Side-chain recognition between an antibody Fv and a Rathayibacter DUF7882 protein

The starting design is an antibody Fv of 239 residues that has no well-defined position on its target, a DUF7882 domain-containing protein from Rathayibacter. The structures and binding effects described here all come from computation, and none has been measured.

Starting design: VH: EVQLVESGGGLVQPGGSLRLSCAASGFTFSDYWMNWVRQAPGKGLEWVGEIELKSNGSTTHYAESVKGRFTISRDDSKNSLYLQMNSLKTEDTAVYYCARLPNYTSDFGDPDDDIEPWGQGTTVTVSS VL: DIVMTQTPLSLSVTPGQPASISCKSSQSGVPFRGVTFINWVLQKPGQSPQRLIYEASNRDSGVPDRFSGSGSGTDFTLKISRVEAEDVGVYYCMQSLGPYTFGQGTKLEIK

Target, possibly one domain of the full protein: MGALIFGAWRRRIEFDDRTLSHVRTAVGMRISRGVPFRLTWRTLHEAEYRSHAILVQPAALLEYRFDDSRLVVLNRLWLHELLRPGLGRDMVVTDEPRGIRRSDGTDPPASSQAP

A model of the two together, with the target as the first chain:
């Protein structure tokens, strides 16, 4: 389980390494634009979802800590979902969207596990 | 005015090396993934590779035909994209374009995200 | 890799007549929230490529309304309602889902 470490108080926000890789990429793209945005995600607690949010400003203190993964093949559909307009200026961390499936029988990105 | 200008093309022998440059202007270069695309004489367009933002670790991806021989780099302080080509083959003979291709960075209200410029190209000839 | 297959590879058209170019992708694309990852690029003689249609059906700025794009899934079409002399060149479809791939190109000539 990886983590985003946020702010001067070093709040730990847990994501699996694959989700964290996509969040890092999408957040990096938003930060380069110099516009603040809200990052929102959900956690499952006793069969109920709890919603969380932080405000990410361009000067935000961010650190990404990965558990074991060093390279992730990015799902461009997932990046598009994280970055698209239409959810206001929020970046909503969703489950990985199912990409287009081909005859190879694997879900795109979920089947791309590196040792 | 948004512009991409390639340079560094020329004649080289098989097994040789060449470095291409692309100078960007008229947009915030550091905000965008950048690409190289090539076109062999009389042939269609072939994507060569891409480079991500510095904030994303400047990760590169390549077409299989050039993987291991070509290296893409960027220098955001100079608004420049580079293609280092090693172990050149005759089939690498082409016009090389730098381009900004769609990369899912659409941000609401920024018209610069909708511009997908191509340079004029620089010619690489690999011949004995 | 997603293979983009264009038909025909060559068109010879009398001015004022319509033209139609087909592009098929090897991977079924379901538009995600109205976004289709198919673009059309025109390369006029002696020029670098330039975008013509983005997201399957949206004309780029300055593209005449005689050009239209359509399609979904694996099947996409570029239509020119009335071909003009300035339309000569090679038309490529391109997918941006990734890694980027282009169709073989369709050369449009005036008869």
């Amino acid at each position: 389980m990886g983590a985003l470490i946020f702010g001067a108080w070093r709040r730990r926000i847990e994501f699996d390494d694959r989700t964290l890789s996509h969040v890092r990429t999408a957040v990096g793209m938003r930060i380069s634009r110099g516009v603040p945005f809200r990052l929102t995600w959900r956690t499952l607690h006793e069969a109920e979802y709890r919603s969380h949010a932080i405000l990410v400003q361009p000067a935000a203190l961010l650190e990404y800590r990965f558990d074991d993964s060093r390279l992730v093949v990015l799902n461009r559909l997932w990046l598009h979902e994280l970055l698209r307009p239409g959810l206001g200026r929020d970046m909503v961390v969703t489950d990985e969207p199912r990409g287009i499936r081909r005859s190879d029988g694997t879900d795109p990105p979920a089947s791309s596990q590196a040792p | 005015e948004v512009q991409l200008v390639e340079s560094g093309g020329g004649l080289v022998q098989p097994g040789g090396s060449l470095r291409l440059s692309c100078a960007a202007s008229g947009f915030t270069f550091s905000d965008y993934w950048m690409n190289w695309v090539r076109q062999a004489p009389g042939k269609g367009l072939e994507w060569v590779g891409e480079i991500e933002l510095k904030s994303n670790g400047s990760t590169t991806h390549y077409a299989e035909s050039v993987k291991g021989r070509f290296t893409i780099s960027r220098d955001d302080s100079k608004n420049s994209l580079y293609l280092q080509m090693n172990s050149l083959k005759t089939e690498d003979t082409a016009v090389y374009y730098c381009a900004r291709l769609p990369n899912y960075t659409s941000d609401f209200g920024d018209p610069d995200d909708d511009i997908e410029p191509w340079g004029q190209g620089t010619t690489v000839t690999v011949s004995s | 890799d997603i293979v983009m297959t264009q038909t025909p590879l060559s068109l010879s058209v009398t001015p004022g007549q319509p033209a139609s170019i087909s592009c098929k992708s090897s991977q079924s694309g379901v538009p995600f929230r109205g976004v289709t990852f198919i673009n059309w690029v025109l390369q006029k003689p002696g020029q670098s490529p330039q975008r013509l249609i983005y997201e399957a059906s949206n004309r780029d700025s300055g593209v005449p309304d005689r050009f239209s794009g359509s399609g979904s899934g694996t099947d996409f079409t570029l239509k020119i309602s009335r071909v003009e002399a300035e339309d000569v060149g090679v038309y490529y479809c391109m997918q941006s889902l990734g890694p980027y791939t282009f169709g073989q190109g369709t050369k449009l000539e005036i008869k």

Binder residues carry the prefix H: for the heavy chain or L: for the light chain, and residues without a prefix belong to the target. Numbering is sequential along each chain and follows no antibody scheme. Each step edits the parent sequence, meaning the best design so far, and is compared with it.

Step 1. L:Y100V replaces a tyrosine in CDR-L3 with a small branched side chain. With the parent sequence unplaced, the tyrosine has no assignable partners. Predicted binding is weaker, and the edit is dropped. The variant cannot be placed reliably either, so contacts offer no explanation.

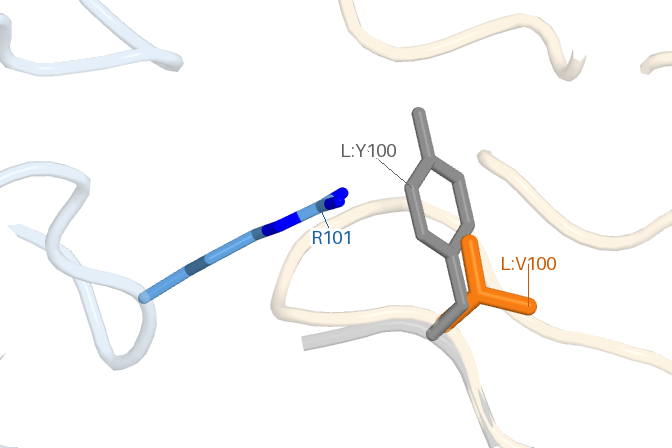
L:Y100V near Arg101, with the old binder laid onto the new pose, the old side chain in gray, the new one in orange and the target in blue. Throughout, dashed lines are the polar contacts of just the one model drawn; the text follows the consensus of the predictions, so the two can differ.

Step 2. L:G29F puts an aromatic ring in CDR-L1, at a glycine that likewise has no known contacts. Predicted affinity rises sharply, and the variant becomes the parent sequence. The Fv now takes a defined pose, with L:Phe29 against Ile100 on a target strand. The ring probably supplies a hydrophobic anchor, and replacing a flexible glycine may also steady the loop.

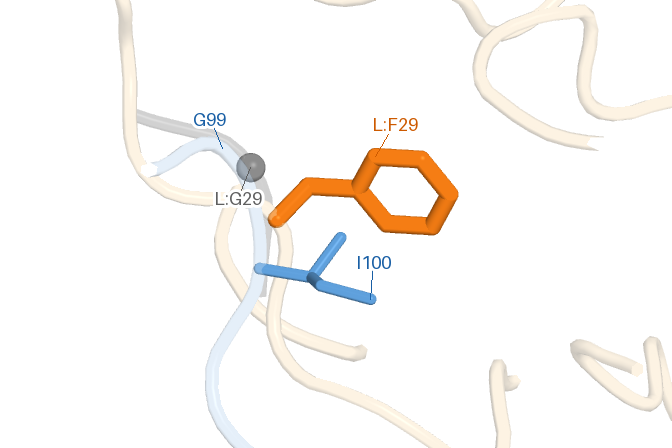
L:G29F shown with Gly99 and Ile100 of the target.

Step 3. H:N56Q + L:V30I adds a carbon to each of two side chains. H:Asn56, in CDR-H2, lies against Thr25 and hydrogen-bonds to its backbone, while L:Val30, in CDR-L1, touches Gly99 and Ile100 and pairs backbones with Gly99. The combination is predicted to be neutral and is not kept. Both new residues preserve these interactions, which may explain the tolerance. L:Ile30 also reaches Arg98 and Arg101, and CDR-H3 exchanges some contacts, without net benefit.

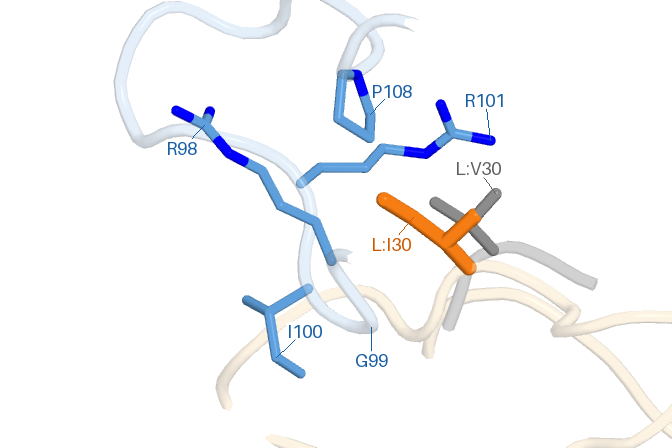
L:V30I shown with Arg98, Gly99, Ile100, Arg101 and Pro108.

Step 4. H:N56L exchanges the amide that bonds to the Thr25 backbone for a hydrocarbon of similar size. Computed binding goes down steeply, and the asparagine stays. The variant no longer settles into a reliable pose. Since glutamine is tolerated and leucine is not, the position appears to need a side chain that can hydrogen-bond to the target's main chain.

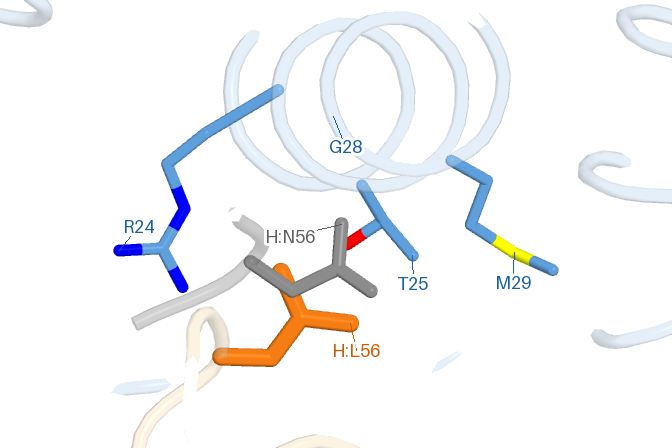
H:N56L shown with Arg24, Thr25, Gly28 and Met29.

Step 5. H:T105Y + L:P99N alters CDR-H3 and CDR-L3. The threonine only grazes Met29, Arg33 and Leu83, and the proline brushes Arg76. The variant is predicted to bind more tightly, and both edits are carried forward. H:Tyr105 rests on Met29, while L:Asn99 makes only light contact with Val73 and Arg76. Elsewhere H:Trp33 meets Leu74, and H:Glu52 and H:Thr59 gain hydrogen bonds to Thr25 and Arg24 respectively, although H:Tyr104 releases Arg76. The heavy chain may be better seated, but this step cannot assign the gain to either edit.

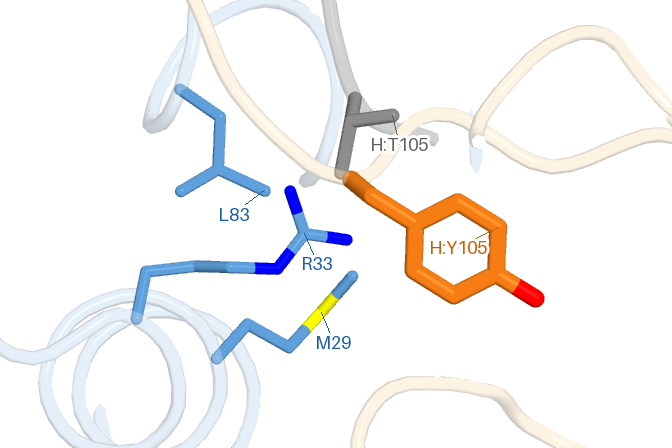
H:T105Y shown with Met29, Arg33 and Leu83.

Step 6. L:Y100E substitutes an acid for the tyrosine, which now lies against Arg76 and hydrogen-bonds to it. The edit is predicted to be strongly deleterious and is discarded. The glutamate does form a salt bridge with Arg76, while H:Tyr104 loses His80 and Leu83 and H:Tyr105 gains Leu79 and Leu83. Charge pairing seems a poor substitute for a ring that both covers and hydrogen-bonds to the arginine, perhaps because a carboxylate is costly to desolvate.

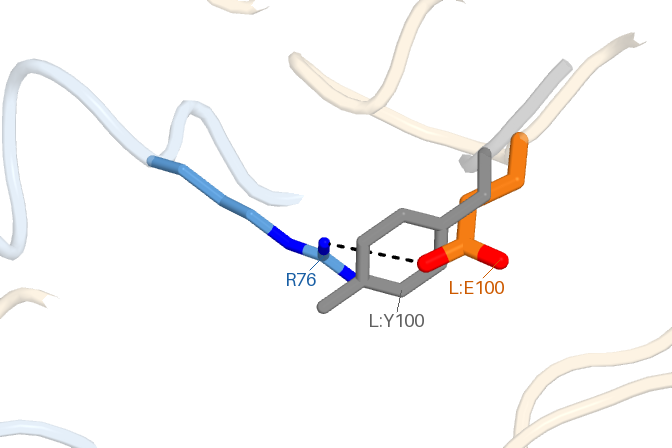
L:Y100E shown with the target's Arg76.

Step 7. H:Y105F removes the hydroxyl from the ring that rests on Met29. Predicted binding is essentially unchanged, so the tyrosine remains. Phenylalanine keeps Met29 and adds Leu79 and Leu83, as the neighbouring H:Tyr104 gives up His80 and Leu83. The hydroxyl appears dispensable, and the shifts in packing may cancel.

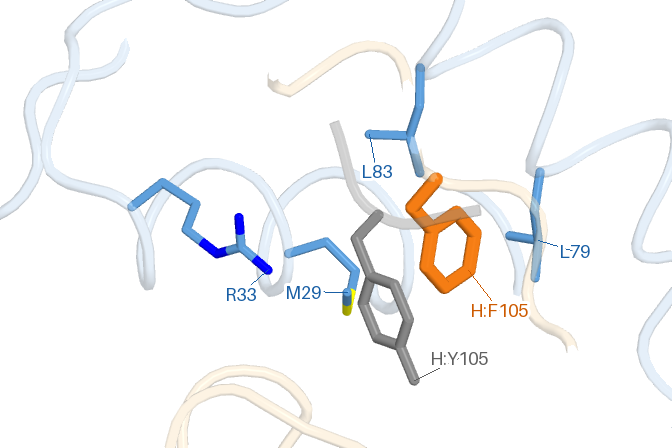
H:Y105F shown with Met29, Arg33, Leu79 and Leu83.

Step 8. L:F32T puts a small polar residue in place of a CDR-L1 ring that contacts Leu77, Glu81 and Pro97. Computed binding goes up, and the edit joins the parent sequence. Threonine retains only Leu77, but L:Val35 now meets His80 and H:Phe108 gains Leu83 and Leu87. The bulky ring may have kept other residues from settling against the helix that runs from Arg76 to Arg84.

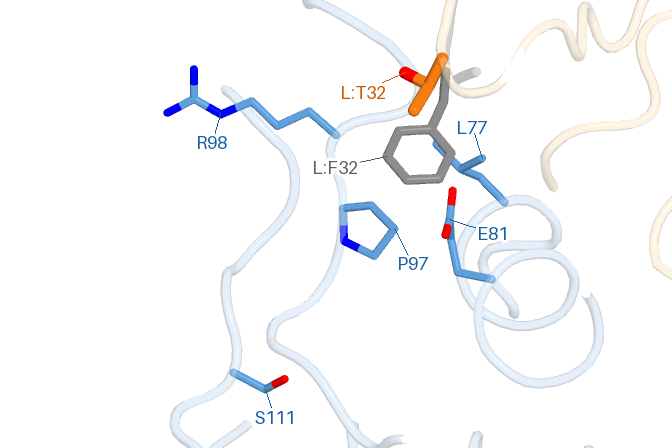
L:F32T shown with Leu77, Glu81, Pro97, Arg98 and Ser111.

Step 9. L:R33Y + L:L97F introduces two aromatic residues. L:Arg33, in CDR-L1, forms a salt bridge with Glu81 close to the like charge of Arg84. L:Leu97, in CDR-L3, pairs backbones with Arg76 and nestles among Leu77, Gly99 and Ile100. Predicted affinity holds about level, and neither edit is adopted. The pose, however, is different: L:Tyr33 lies on Leu71 and Val73, and L:Phe97 on Gly28, Met29 and Ser32. The result therefore says little about how either ring would fit the parent arrangement.

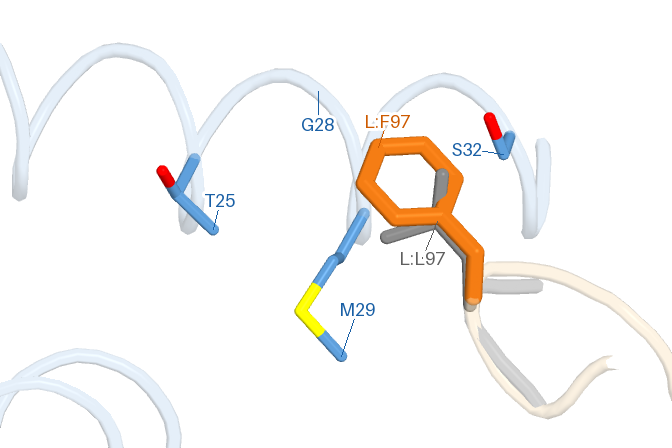
L:L97F shown with Thr25, Gly28, Met29 and Ser32, the old binder overlaid on the new pose.

Step 10. H:Y105T restores the starting threonine where the tyrosine now touches Met29 and His80. The reversal is predicted to be neutral, and the parent sequence keeps its tyrosine. H:Thr105 hydrogen-bonds to His80 through its backbone. A ring seems unnecessary here, which hints that L:P99N mattered in step 5, although the background has since changed.

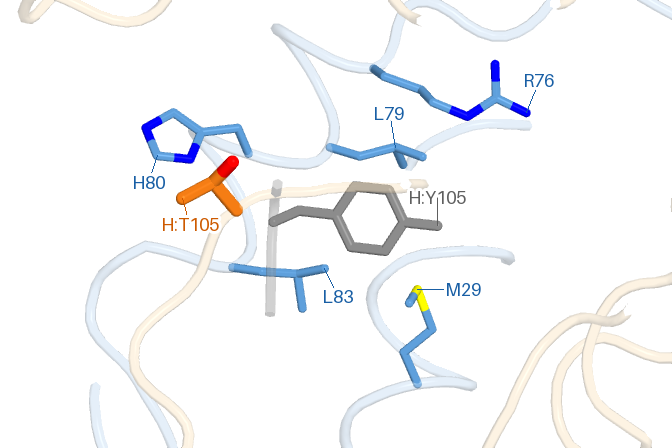
H:Y105T shown with Met29, Arg76, Leu79, His80 and Leu83.

Step 11. L:V35K places a long, positively charged side chain where a CDR-L1 valine meets His80. The variant is predicted to bind more weakly and is set aside. Lysine still contacts His80, but the salt bridge from H:Asp113 to the target's Arg33 disappears. The added charge may be unwelcome beside a helix that already carries Arg76 and Arg84.

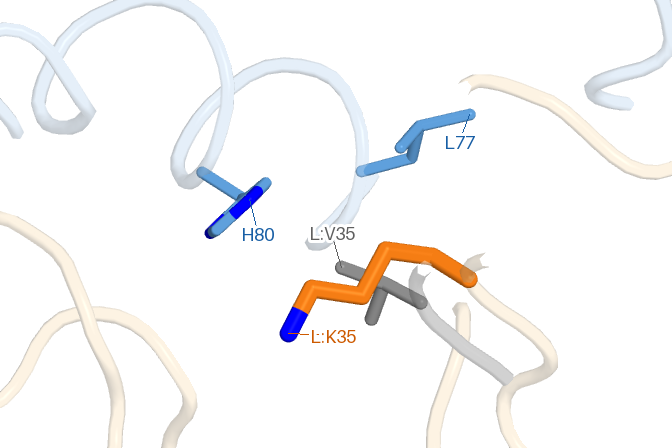
L:V35K shown with Leu77 and His80.

Step 12. H:S55N enlarges a CDR-H2 serine that fits against Gly28 and Ile31 and hydrogen-bonds to the Gly28 backbone. Predicted affinity falls, and the serine is retained. Asparagine touches Gly28 and Ser32 without making that bond, and H:Asn56 loses its own bond to the Arg24 backbone. A glycine leaves the main chain of a helix accessible, and a short hydroxyl side chain probably suits so close an approach better than an amide.

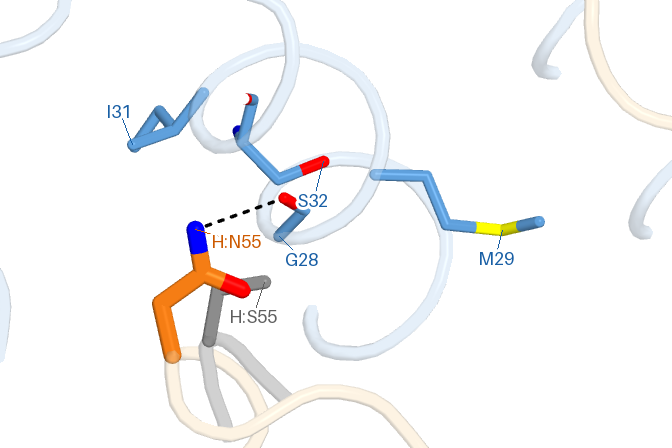
H:S55N shown with Gly28, Met29, Ile31 and Ser32.

Step 13. L:V35I slightly lengthens the valine beside His80. Computed binding hardly moves, and the parent sequence stands. Isoleucine keeps the His80 contact. The salt bridge between H:Asp113 and Arg33 is lost here too, so that loss alone is unlikely to explain step 11, where the charge or length of lysine is the more plausible cause.

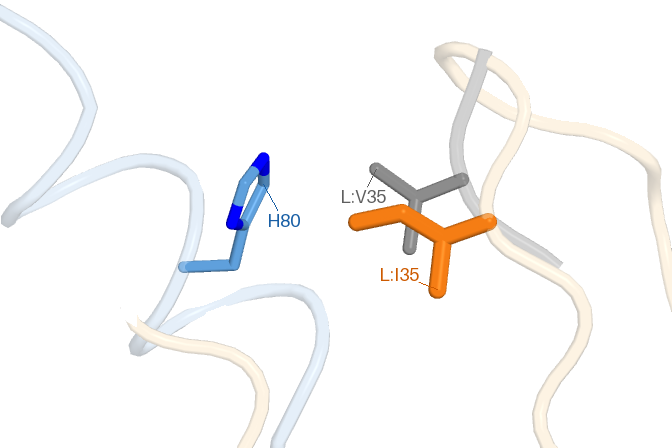
L:V35I shown with the target's His80.

Step 14. H:E50W replaces a CDR-H2 glutamate, salt-bridged to Arg76, with a large neutral indole. Predicted binding is much weaker, and the edit is rejected. The tryptophan finds no lasting partner and the pose shifts: H:Trp33 leaves Thr25 and Met29 for Arg76, H:Asn56 reaches Val72 and Leu74, and H:Glu52 loses its bond to Thr25. Both the missing countercharge and the added bulk could be responsible.

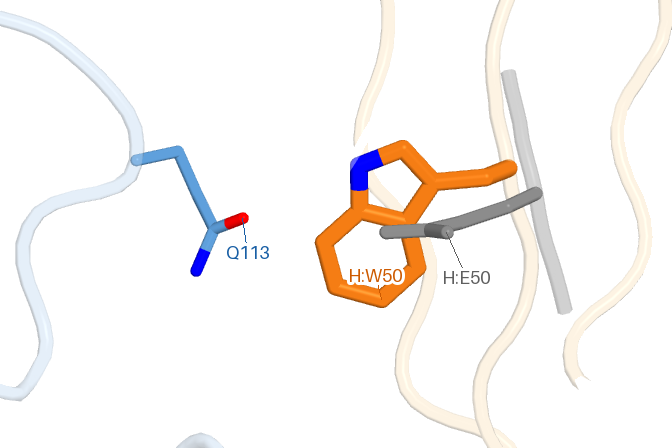
H:E50W shown with Gln113, the old binder overlaid on the new pose.

Step 15. H:D31Q + L:Q27G removes a charge from CDR-H1 and a side chain from CDR-L1. The aspartate lies against the target's Arg33 in a salt bridge, and the glutamine contacts Ile100 and Arg102. Together the edits are predicted to be beneficial, and both enter the parent sequence. H:Gln31 stays on Arg33 without the ion pair, while L:Gly27 only skims the stretch from Ile100 to Ser103. These contacts do not explain the gain. Glycine might help the loop follow the target strand, but neither edit is tested alone.

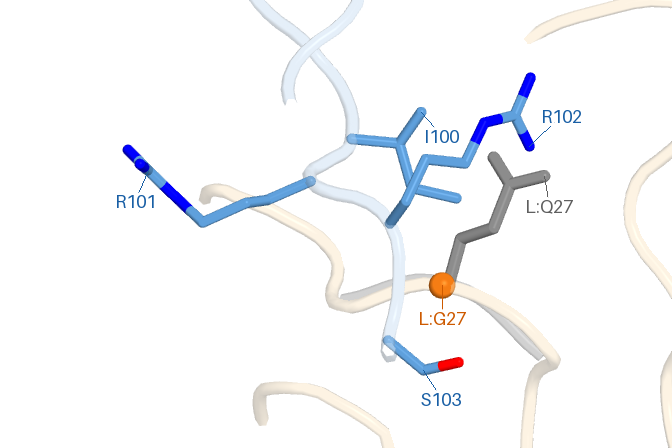
L:Q27G shown with Ile100, Arg101, Arg102 and Ser103.

Step 16. L:S28Q + L:Y100D changes a CDR-L1 serine that touches Arg101 and pairs backbones with it, along with the tyrosine that covers and hydrogen-bonds to Arg76. Computed binding goes down, and the pair is dropped. L:Gln28 preserves the serine's interactions. L:Asp100 forms a salt bridge with Arg76, but the ring's packing is gone, as is the hydrogen bond from H:Asn103 to that arginine. Losing the tyrosine is the likelier cause, given steps 1 and 6, though this variant does not isolate it.

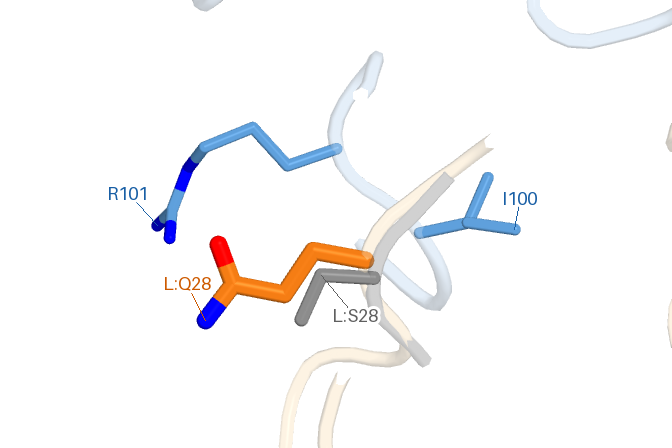
L:S28Q shown with Ile100 and Arg101.

Step 17. H:D107T + L:F29L replaces a CDR-H3 aspartate at the fringe of Arg84, Pro85 and Gly86, and the phenylalanine that sits on Ile100. Predicted affinity falls, leaving the parent sequence unchanged. H:Thr107 gains Leu83 and Arg84, but L:Leu29 has no persistent contact. L:Ile2 also leaves Ile100, and the backbone bonds from L:Ser28 to Arg101 and L:Val30 to Gly99 are lost. Read with step 2, this suggests that the ring holds CDR-L1 against the strand, although the heavy-chain edit may contribute.

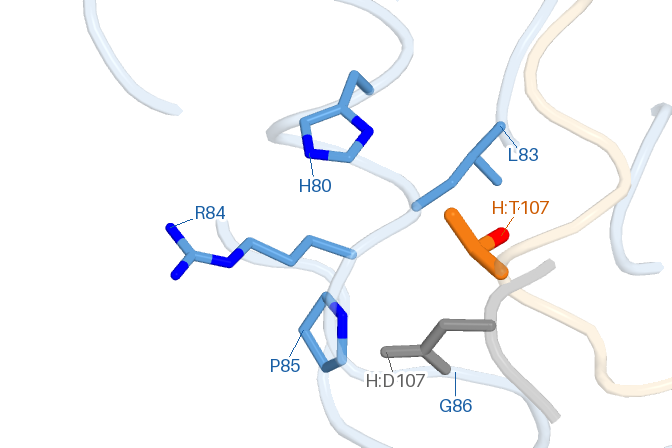
H:D107T shown with His80, Leu83, Arg84, Pro85 and Gly86.

The best design of the series carries H:D31Q + H:T105Y + L:Q27G + L:G29F + L:F32T + L:P99N. It is predicted to bind far more tightly than the starting design, and its interface is modelled with confidence.

Best design: VH: EVQLVESGGGLVQPGGSLRLSCAASGFTFSQYWMNWVRQAPGKGLEWVGEIELKSNGSTTHYAESVKGRFTISRDDSKNSLYLQMNSLKTEDTAVYYCARLPNYYSDFGDPDDDIEPWGQGTTVTVSS VL: DIVMTQTPLSLSVTPGQPASISCKSSGSFVPTRGVTFINWVLQKPGQSPQRLIYEASNRDSGVPDRFSGSGSGTDFTLKISRVEAEDVGVYYCMQSLGNYTFGQGTKLEIK

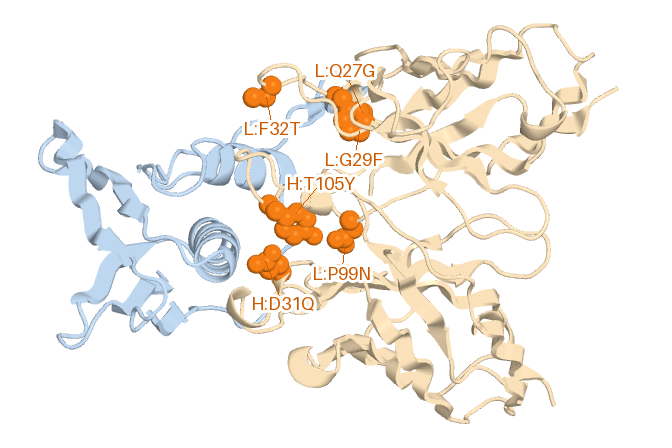
The whole final complex, with the target in pale blue, the binder in pale orange and side chains that differ from the start as orange spheres.

The predictions favor a binder that engages three parts of this target. At the strand around Ile100, they favor phenylalanine at L:29, flanked by backbone hydrogen bonds from L:Ser28 and L:Val30. At Arg76, they favor complementary partners, with H:Glu50 supplying the charge and L:Tyr100 a ring and a hydrogen bond. Further along that helix, modest uncharged side chains fare well: threonine at L:32 and valine or isoleucine at L:35. On the helix bearing Thr25 and Gly28, the preference is for polar side chains that reach the backbone, serine at H:55 and an amide at H:56.

Position H:105 accepts tyrosine, phenylalanine or threonine, while H:Gln31, L:Gly27 and L:Asn99 are supported only as members of paired edits. The predictions argue against an acid or valine at L:100, tryptophan at H:50, asparagine at H:55, leucine at H:56, phenylalanine at L:32 and lysine at L:35. Although the site is rich in arginine, they give no general reward for adding salt bridges, and favor keeping the aromatic packing and backbone hydrogen bonds intact.